# A minibinder against an anti-sigma factor antagonist

The starting design was a 65-residue minibinder that lay against a largely helical face of its target, an anti-sigma factor antagonist from Streptosporangiaceae. All structures and outcomes here are predictions, with no experimental measurements behind them.

Target: MDEFTVDLDRHGDIVVIRLHGELDLRTAPTLRDCLAVALSQLDAPIVVVDASRLTFCDSSGVSVLLSGYGLAKAAGGHLALSCVGGRLTRVLEVTGLISHFQIFPTTHEALAELR

Starting design: RLPTFKELKKRFYEELKKEPEDGGDFADFFGLDPDDESIKDLDEEEFEKWFKENFPEFAKVFEEQ

The two are predicted to dock like this:
């Protein structure tokens, strides 16, 4: 079974979090801890969550992303998503959360816009 | 723009009726039993309460609009 991993990388004032594997109830705590670290590094933190290697995501995973978004906004920062797959896009569209998150096709575009 | 709970309930029921194409579907994303008929009978107020109890982080977003 492939391990769920989270890769944290800093691009100037922006932290990129890259997800690998399956984000669900079992693995959500790992992402929650990583988001806490990323959001604590700077005043008004900006985080981009890169989902290019995310192979599965359920409501537990999105709940952690929503919590992270709220924490980022409370700190005067922002949380954006990049490389969101088609299944997750459809769920976000149905729930209307597609307009809640700022979503970029690529991390490169996210970094260019958010600098 | 975020849907109202009335609109969200309608979307939920419409998605729950669809046949999955690839084995994954809307019910699986939310961890719902597709055979649980009690969700289908909820009125708007009951749906809102149920949604808030089961998916509080999602519901929190809708309350802030």
């Amino acid at each position: 079974m492939d391990e769920f991993t989270v890769d944290l990388d800093r691009h100037g004032d922006i932290v990129v979090i890259r997800l690998h594997g399956e984000l669900d109830l079992r693995t959500a705590p790992t992402l929650r801890d990583c988001l806490a670290v990323a959001l604590s590094q700077l005043d008004a933190p900006i985080v981009v969550v890169d989902a290019s290697r995310l192979t599965f995501c359920d409501s537990s995973g999105v709940s952690v992303l929503l919590s992270g978004y709220g924490l980022a906004k409370a700190a005067g920062g922002h949380l954006a998503l990049s490389c969101v797959g088609g299944r997750l896009t459809r769920v976000l569209e149905v729930t209307g959360l597609i307009s809640h998150f700022q979503i970029f096709p690529t991390t490169h575009e996210a970094l260019a816009e958010l600098r | 723009r975020l849907p109202t709970f009335k609109e969200l309930k309608k979307r939920f029921y419409e998605e729950l009726k669809k046949e999955p194409e690839d084995g994954g579907d809307f019910a699986d994303f939310f961890g719902l039993d597709p055979d649980d008929e009690s969700i289908k009978d909820l009125d708007e107020e009951e749906f809102e309460k149920w949604f808030k109890e089961n998916f509080p982080e999602f519901a929190k977003v809708f309350e802030e609009q």

The binder's helix 2 placed Phe29 among the target's Cys57, Asp58, Ser59, Val62, Leu88 and Val91, and its backbone hydrogen bonded to Ser59. Helix 4 lay over the target's Ser63, Leu66 and Leu97, helix 1 met the target's Val94, and the N-terminal loop ran past the target's Thr95 and Ser99. Each mutant was built on the current lead, initially this design, and compared with it. All edits refer to binder residues.

## Helix 4 and its neighbours

The first mutant combined L8N and E57V. Leu8 had grazed the target's Thr95, and Glu57 had rested on the target's Ser63. According to the prediction, this variant bound worse than the current lead. Val57 added contact with the target's Leu66, but Asn8 had no steady partner, and the binder's Leu2 and Pro3 came away from the target. A polar residue at position 8 may have unsettled the N-terminal region, though the two edits were not separated.

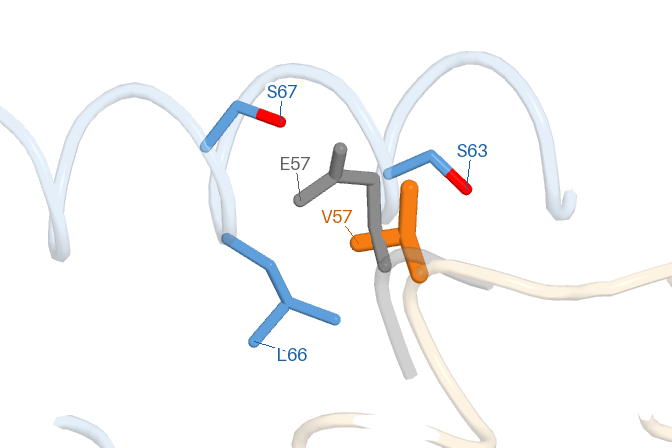
E57V beside the target's Ser63, Leu66 and Ser67, with the old side chain gray, the new one orange and target residues blue. Dashes in these pictures mark polar contacts in a single prediction; the text follows the consensus of the predictions, so the two can differ.

F55I changed the loop residue before helix 4, whose ring had packed on the target's Ser59. With this edit, the target was predicted to find the binder a far looser partner. Ile55 made no lasting contact, and the binder's Phe29 lost its backbone-to-backbone hydrogen bond with Ser59, while Phe30 slipped off the target's Ser59 and Thr95. The ring probably supported this whole cluster in a way that a shorter, branched side chain could not.

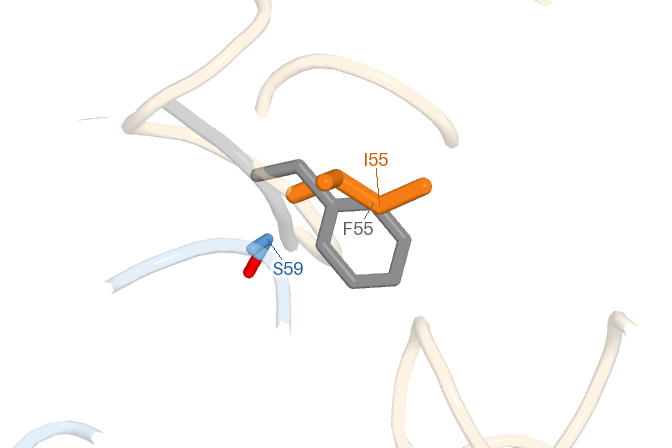
F55I near the target's Ser59, with the old binder laid onto the new pose.

E15D and E57Q came next, at residues that had touched the target's Val94 and Ser63, respectively. Their computed effect on binding, judged against the current lead, was a large reduction. No reliable pose emerged, so contacts could not explain why such conservative edits cost so much.

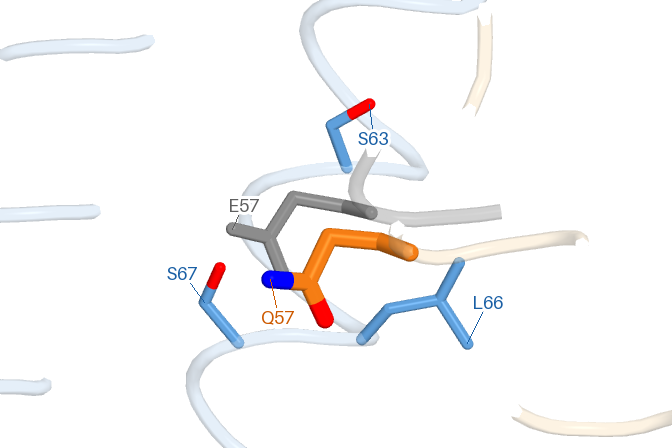
E57Q with the target's Ser63, Leu66 and Ser67.

## Helix 2 and the hydrophobic patch

F29M and F30S replaced adjacent rings. Phe29 had filled the site around the target's Val62 and Val91, and Phe30 had touched the target's Ser59, Val91 and Thr95. The prediction had this mutant binding far worse than the current lead, with no dependable placement. Flexible methionine and small, polar serine presumably could not replace so much rigid hydrophobic surface.

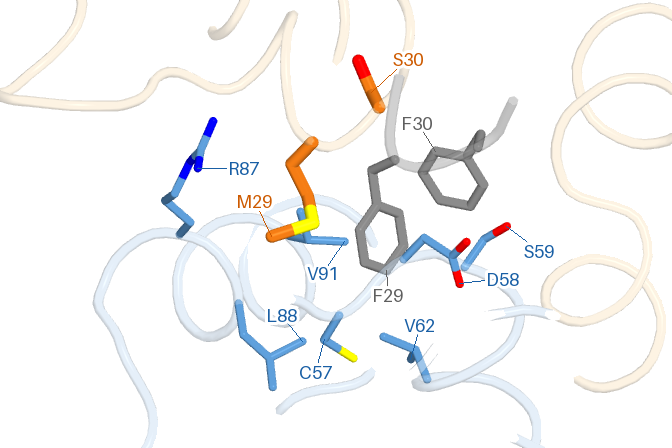
F29M and F30S with target residues including Ser59, Val62, Leu88 and Val91.

Another mutant paired F30I, at the same ring beside the target's Ser59, with V61T. Val61 had packed on the target's Leu66, Leu97 and His100. So edited, the binder was expected to be a much looser partner, and its pose was uncertain. Threonine brought a hydroxyl to a mostly greasy patch, but losing the ring could have been enough by itself.

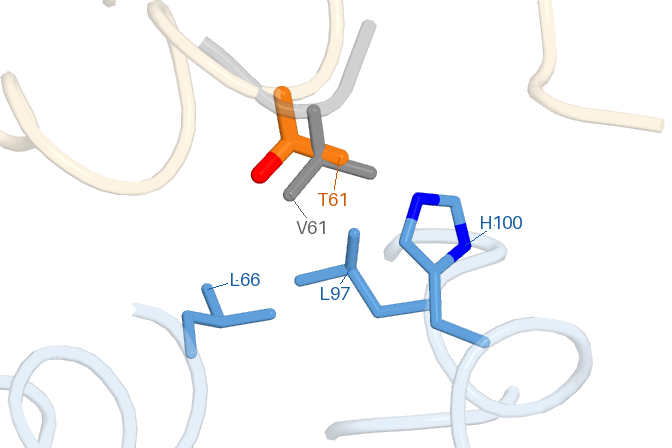
V61T with the target's Leu66, Leu97 and His100.

F58Q altered a helix 4 residue that had spanned the target's Ser59, Val62, Ser63, Leu66 and Leu97. The modelled effect on binding was a reduction. Gln58 hydrogen bonded to the Ser59 backbone and kept Leu66 and Leu97, but no longer packed on Ser59, Val62 or Ser63. The new bond apparently did not repay the loss of a flat ring.

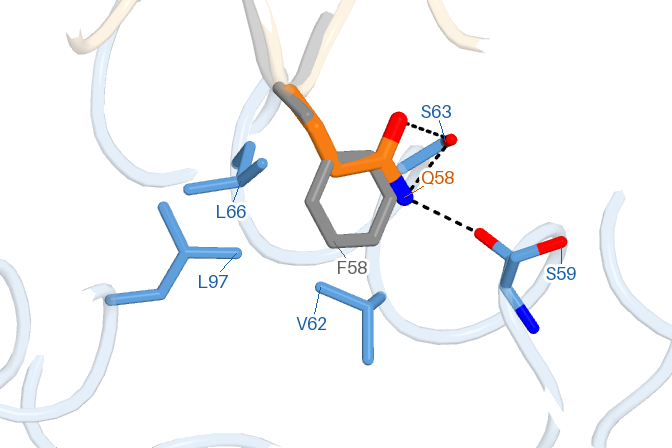
F58Q with the target's Ser59, Val62, Ser63, Leu66 and Leu97.

L2W and F26R changed residues that had lain against the target's Leu97 and Val94, respectively. This variant was predicted to bind far worse than the current lead, and it could not be placed with confidence. Either the bulk of tryptophan or a charge beside Val94 might have been responsible.

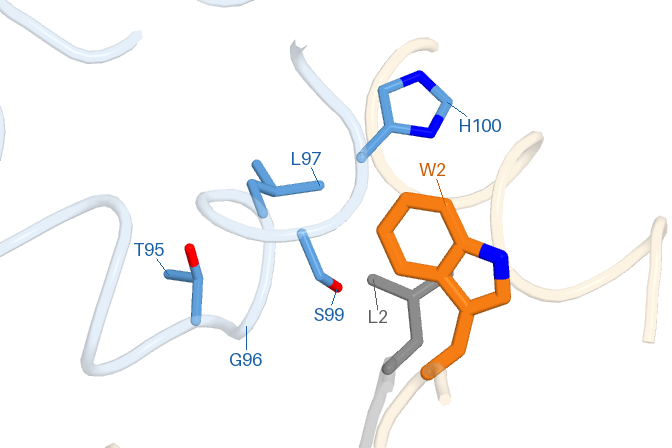
L2W near the target's Thr95, Gly96, Leu97, Ser99 and His100, with the variant laid onto the earlier design's pose.

## Around the target's Val94 and Thr95

F62Y added a hydroxyl to a ring that had packed on the target's Leu97. The target was predicted to find this binder a tighter partner. Tyr62 kept that packing and hydrogen bonded to the backbone of the target's Thr95, while the binder's Pro3 gained contact with the target's Gly96. The likely benefit was a polar anchor added without giving up the ring. This mutant became the current lead.

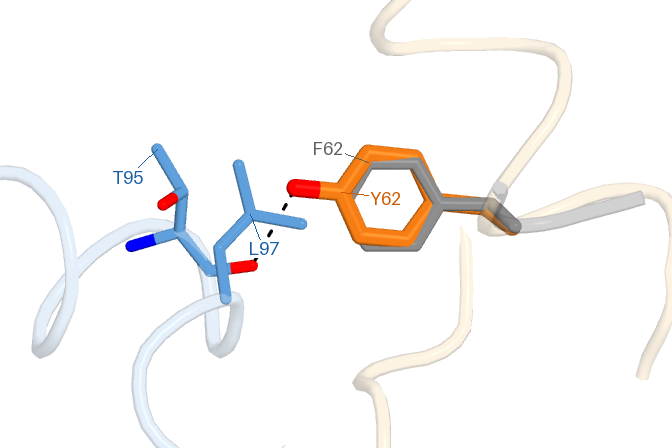
F62Y with the target's Thr95 and Leu97.

R11K was then combined with F26R. Both original residues had packed on the target's Val94, and Arg11 had also hydrogen bonded to its backbone. The predicted effect on binding was a steep reduction, and no convincing pose remained. Lysine may have been too short to preserve the bond, but F26R, shared with the earlier mutant that lost its pose, was also a suspect.

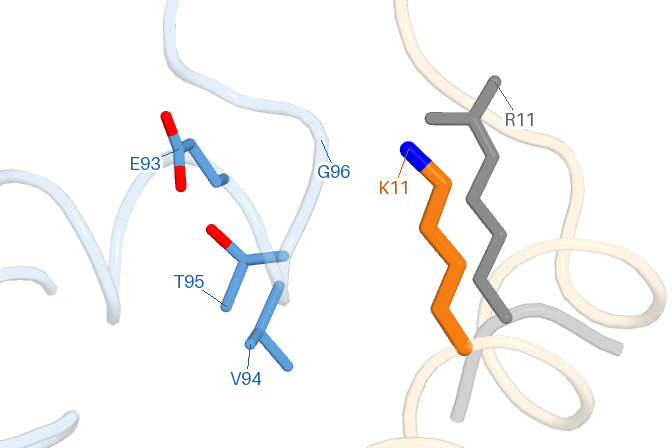
R11K with the target's Glu93, Val94, Thr95 and Gly96.

The next mutant carried K18Y, F30M, F58Q and V61A. Lys18 had sat near the target's like-charged Arg90, Phe30 against the target's Ser59 and Thr95, and Phe58 and Val61 over the target's Leu66 and Leu97. By the prediction, it bound far worse than the current lead. Its placement was unresolved, but removing two rings and trimming the valine plausibly stripped away too much packing.

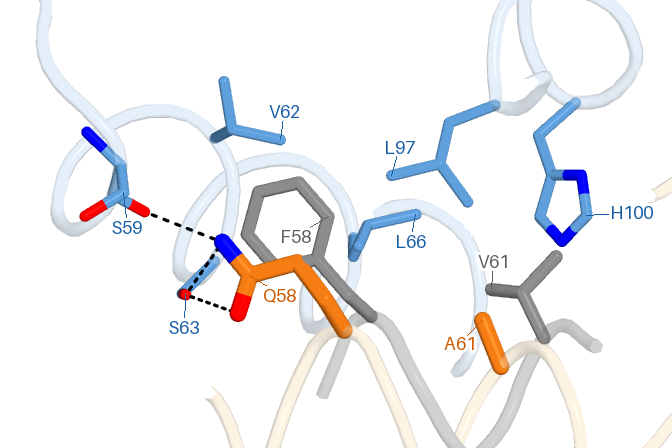
F58Q and V61A with the target's Ser59, Val62, Ser63, Leu66, Leu97 and His100.

## The Ser59 cluster and the polar rim

R1S, D28E, F55Y and F58H arrived together. Arg1 had brushed the target's Ser99, Asp28 had lacked a steady contact, and both phenylalanines had met the target's Ser59, with Phe58 extending across to Leu97. These edits were expected to make the binder a tighter partner. Ser1 touched the target only lightly, Glu28 reached the target's Phe56 and formed a salt bridge with its Arg87, and Tyr55 stayed on Ser59. His58 kept most of the old packing while hydrogen bonding to the target's Ser63 and Ser59 backbone. Unlike glutamine, histidine offered polar atoms on a flat ring, which may suit this serine-rich surface. No edit could be credited alone, and all four passed into the current lead.

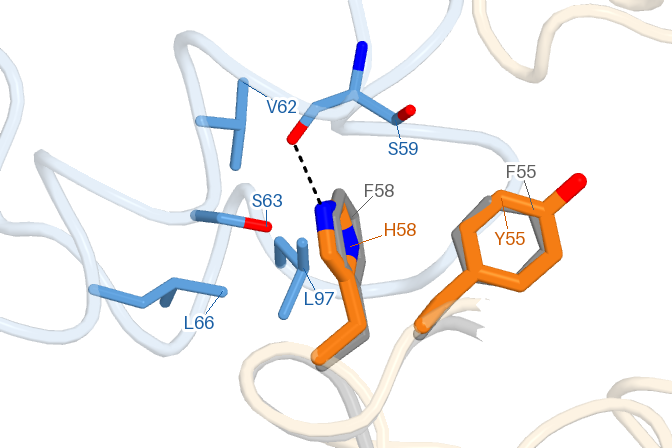
F58H and F55Y with the target's Ser59, Val62, Ser63, Leu66 and Leu97.

E15W and Y55N replaced residues that had rested on the target's Val94 and Ser59, respectively. Their computed effect on binding was a large reduction. Trp15 packed on the target's Arg90 and Val94, but Asn55 hardly reached Ser59. Together with F55I, this suggested that position 55 needed an aromatic ring, although the tryptophan may have shared the blame.

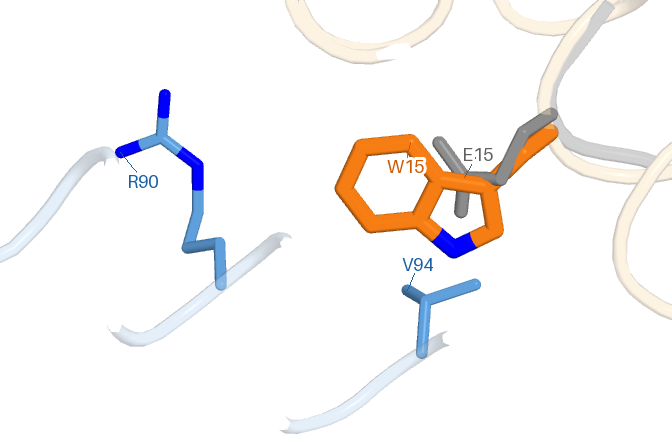
E15W with the target's Arg90 and Val94.

L8F, K18N, F30Y and Y62R followed. Leu8 had grazed the target's Thr95, Phe30 had packed on that residue and Ser59, Tyr62 had bonded to the Thr95 backbone, and Lys18 had stood near the target's Arg90. According to the prediction, this variant bound about as well as the current lead. Phe8 packed on Thr95, Tyr30 kept only Ser59, Arg62 preserved the backbone bond, and Asn18 made no stable contact. Gains and losses may have cancelled, and the edits were not carried forward.

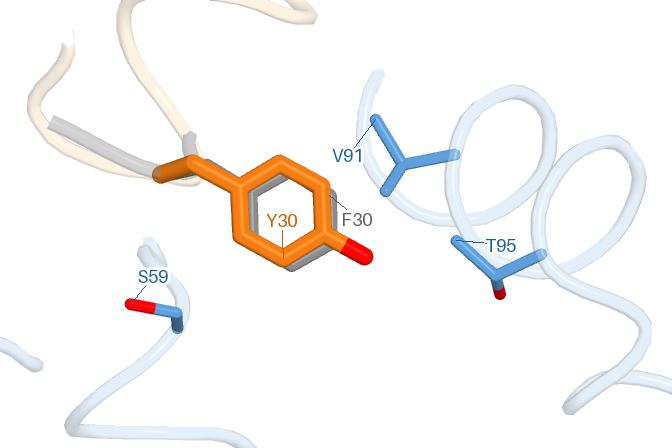
F30Y with the target's Ser59, Val91 and Thr95.

Another mutant combined F26K, E28D, E57F and Y62F. Phe26 had touched the target's Val94, and Glu28 the target's Phe56 and Arg87. Glu57 had hydrogen bonded to the target's Ser67, and Tyr62 to the target's Thr95. The target was predicted to find this binder a far looser partner, and no trustworthy pose was obtained. Possible causes included the removal of hydrogen-bonding groups and, once again, a positive charge at position 26.

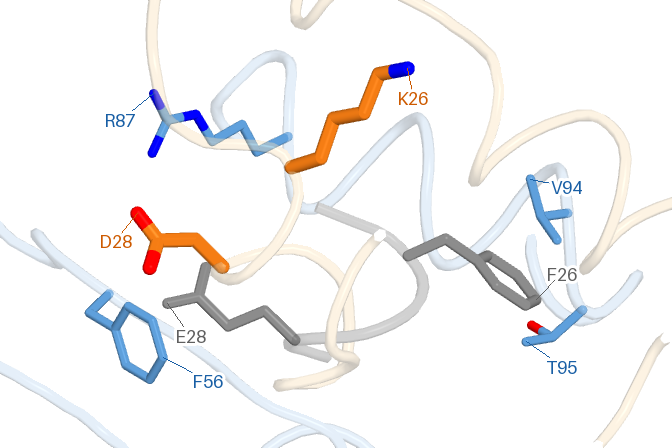
E28D and F26K with the target's Phe56, Arg87, Val94 and Thr95.

F30I was then made alone, removing the ring that had lain on the target's Ser59 and Thr95. The modelled effect on binding was a sharp reduction. Ile30 only skimmed Ser59, and the binder's His58 lost its packing there too. Hydrophobicity alone seemed insufficient, since of the replacements tried at position 30, only aromatic tyrosine appeared in a mutant that held its ground.

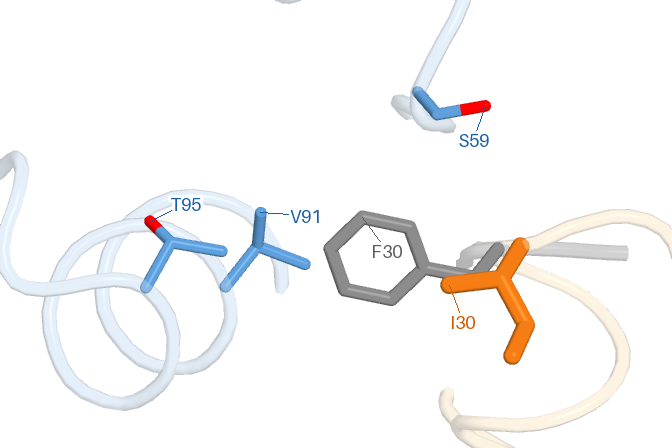
F30I with the target's Ser59, Val91 and Thr95.

E28W and F29Y changed the residue that had paired with the target's Arg87 and the ring seated by the target's Val62 and Val91. This variant was predicted to bind much like the current lead. Trp28 traded the salt bridge for packing on the target's Phe56, Arg87 and Val91. Tyr29 kept the backbone bonds to the target's Ser59 but lost the target's Cys57. Added packing perhaps offset the losses, and the current lead stayed unchanged.

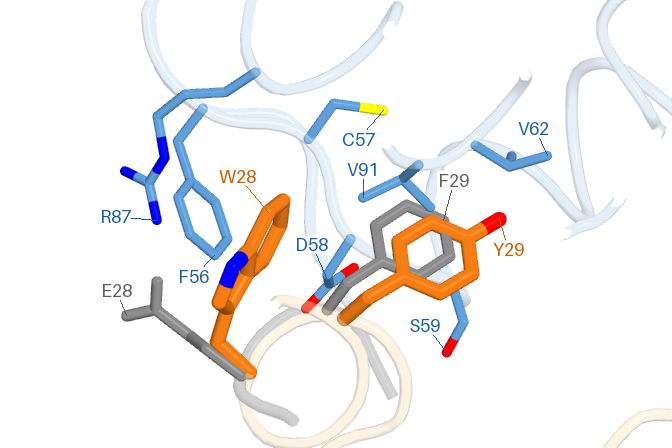
F29Y and E28W with target residues including Phe56, Ser59, Val62, Arg87 and Val91.

## The N-terminal loop and helix 1

L2I was paired with K18Y. Leu2 had packed on the target's Gly96 and Leu97, and Lys18 had remained close to the target's Arg90. With these edits, the binder was expected to be a tighter partner. Ile2 shifted onto the target's Ser99 and His100, the binder's Ser1 gained a backbone hydrogen bond to Ser99, and Leu8 settled on the target's Thr95, though Glu28 lost its salt bridge. Tyr18 made no steady contact, so any benefit from it may have come from removing charge repulsion. The edits were not separated, and both entered the current lead.

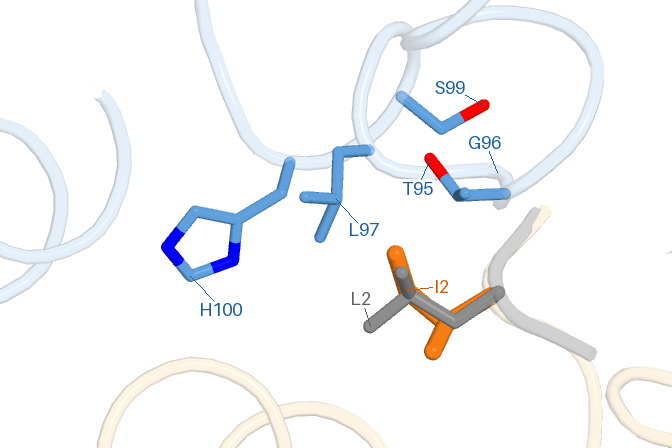
L2I with the target's Thr95, Gly96, Leu97, Ser99 and His100.

## What the target wants from a binder

That mutant was the best design overall, carrying R1S, L2I, K18Y, D28E, F55Y, F58H and F62Y. It was predicted to bind far better than the start, with a confidently modelled interface.

Final design: SIPTFKELKKRFYEELKYEPEDGGDFAEFFGLDPDDESIKDLDEEEFEKWFKENYPEHAKVYEEQ

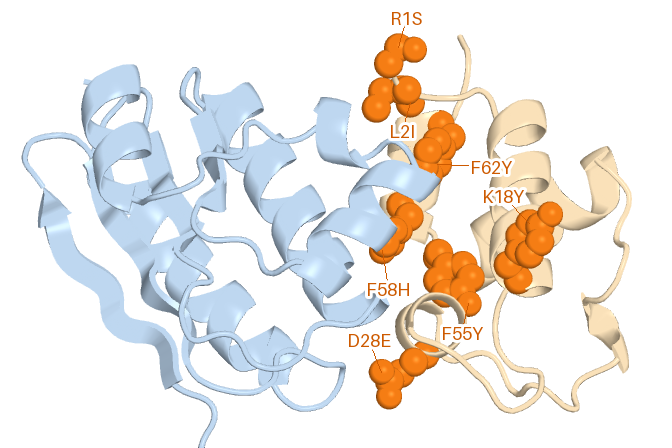
The final complex, with the target pale blue, the binder pale orange and side chains that differ from the start shown as orange spheres.

The predictions favored a cluster of rings around the target's Ser59: aromatics at binder positions 29, 30 and 55, with the backbone of residue 29 bonded to that serine. Position 58 did best in designs with histidine, which combined packing with hydrogen bonds. At position 62 they favored a donor able to reach the target's Thr95 backbone, with tyrosine the only edit to improve predicted binding by itself.

They also favored keeping Arg11, Glu15 and Phe26 around the target's Val94, and Val61 over its Leu66 and Leu97, although these positions were only changed alongside others. The best design had an aliphatic residue at position 2, no positive charge at 18, and acidic Glu15 and Asp25 paired with the target's Arg90 and Arg87. The clearest things to avoid were isoleucine at 30 or 55 and glutamine at 58, each of which gave up a ring. Less certainly, the predictions argued against a positive charge at 26.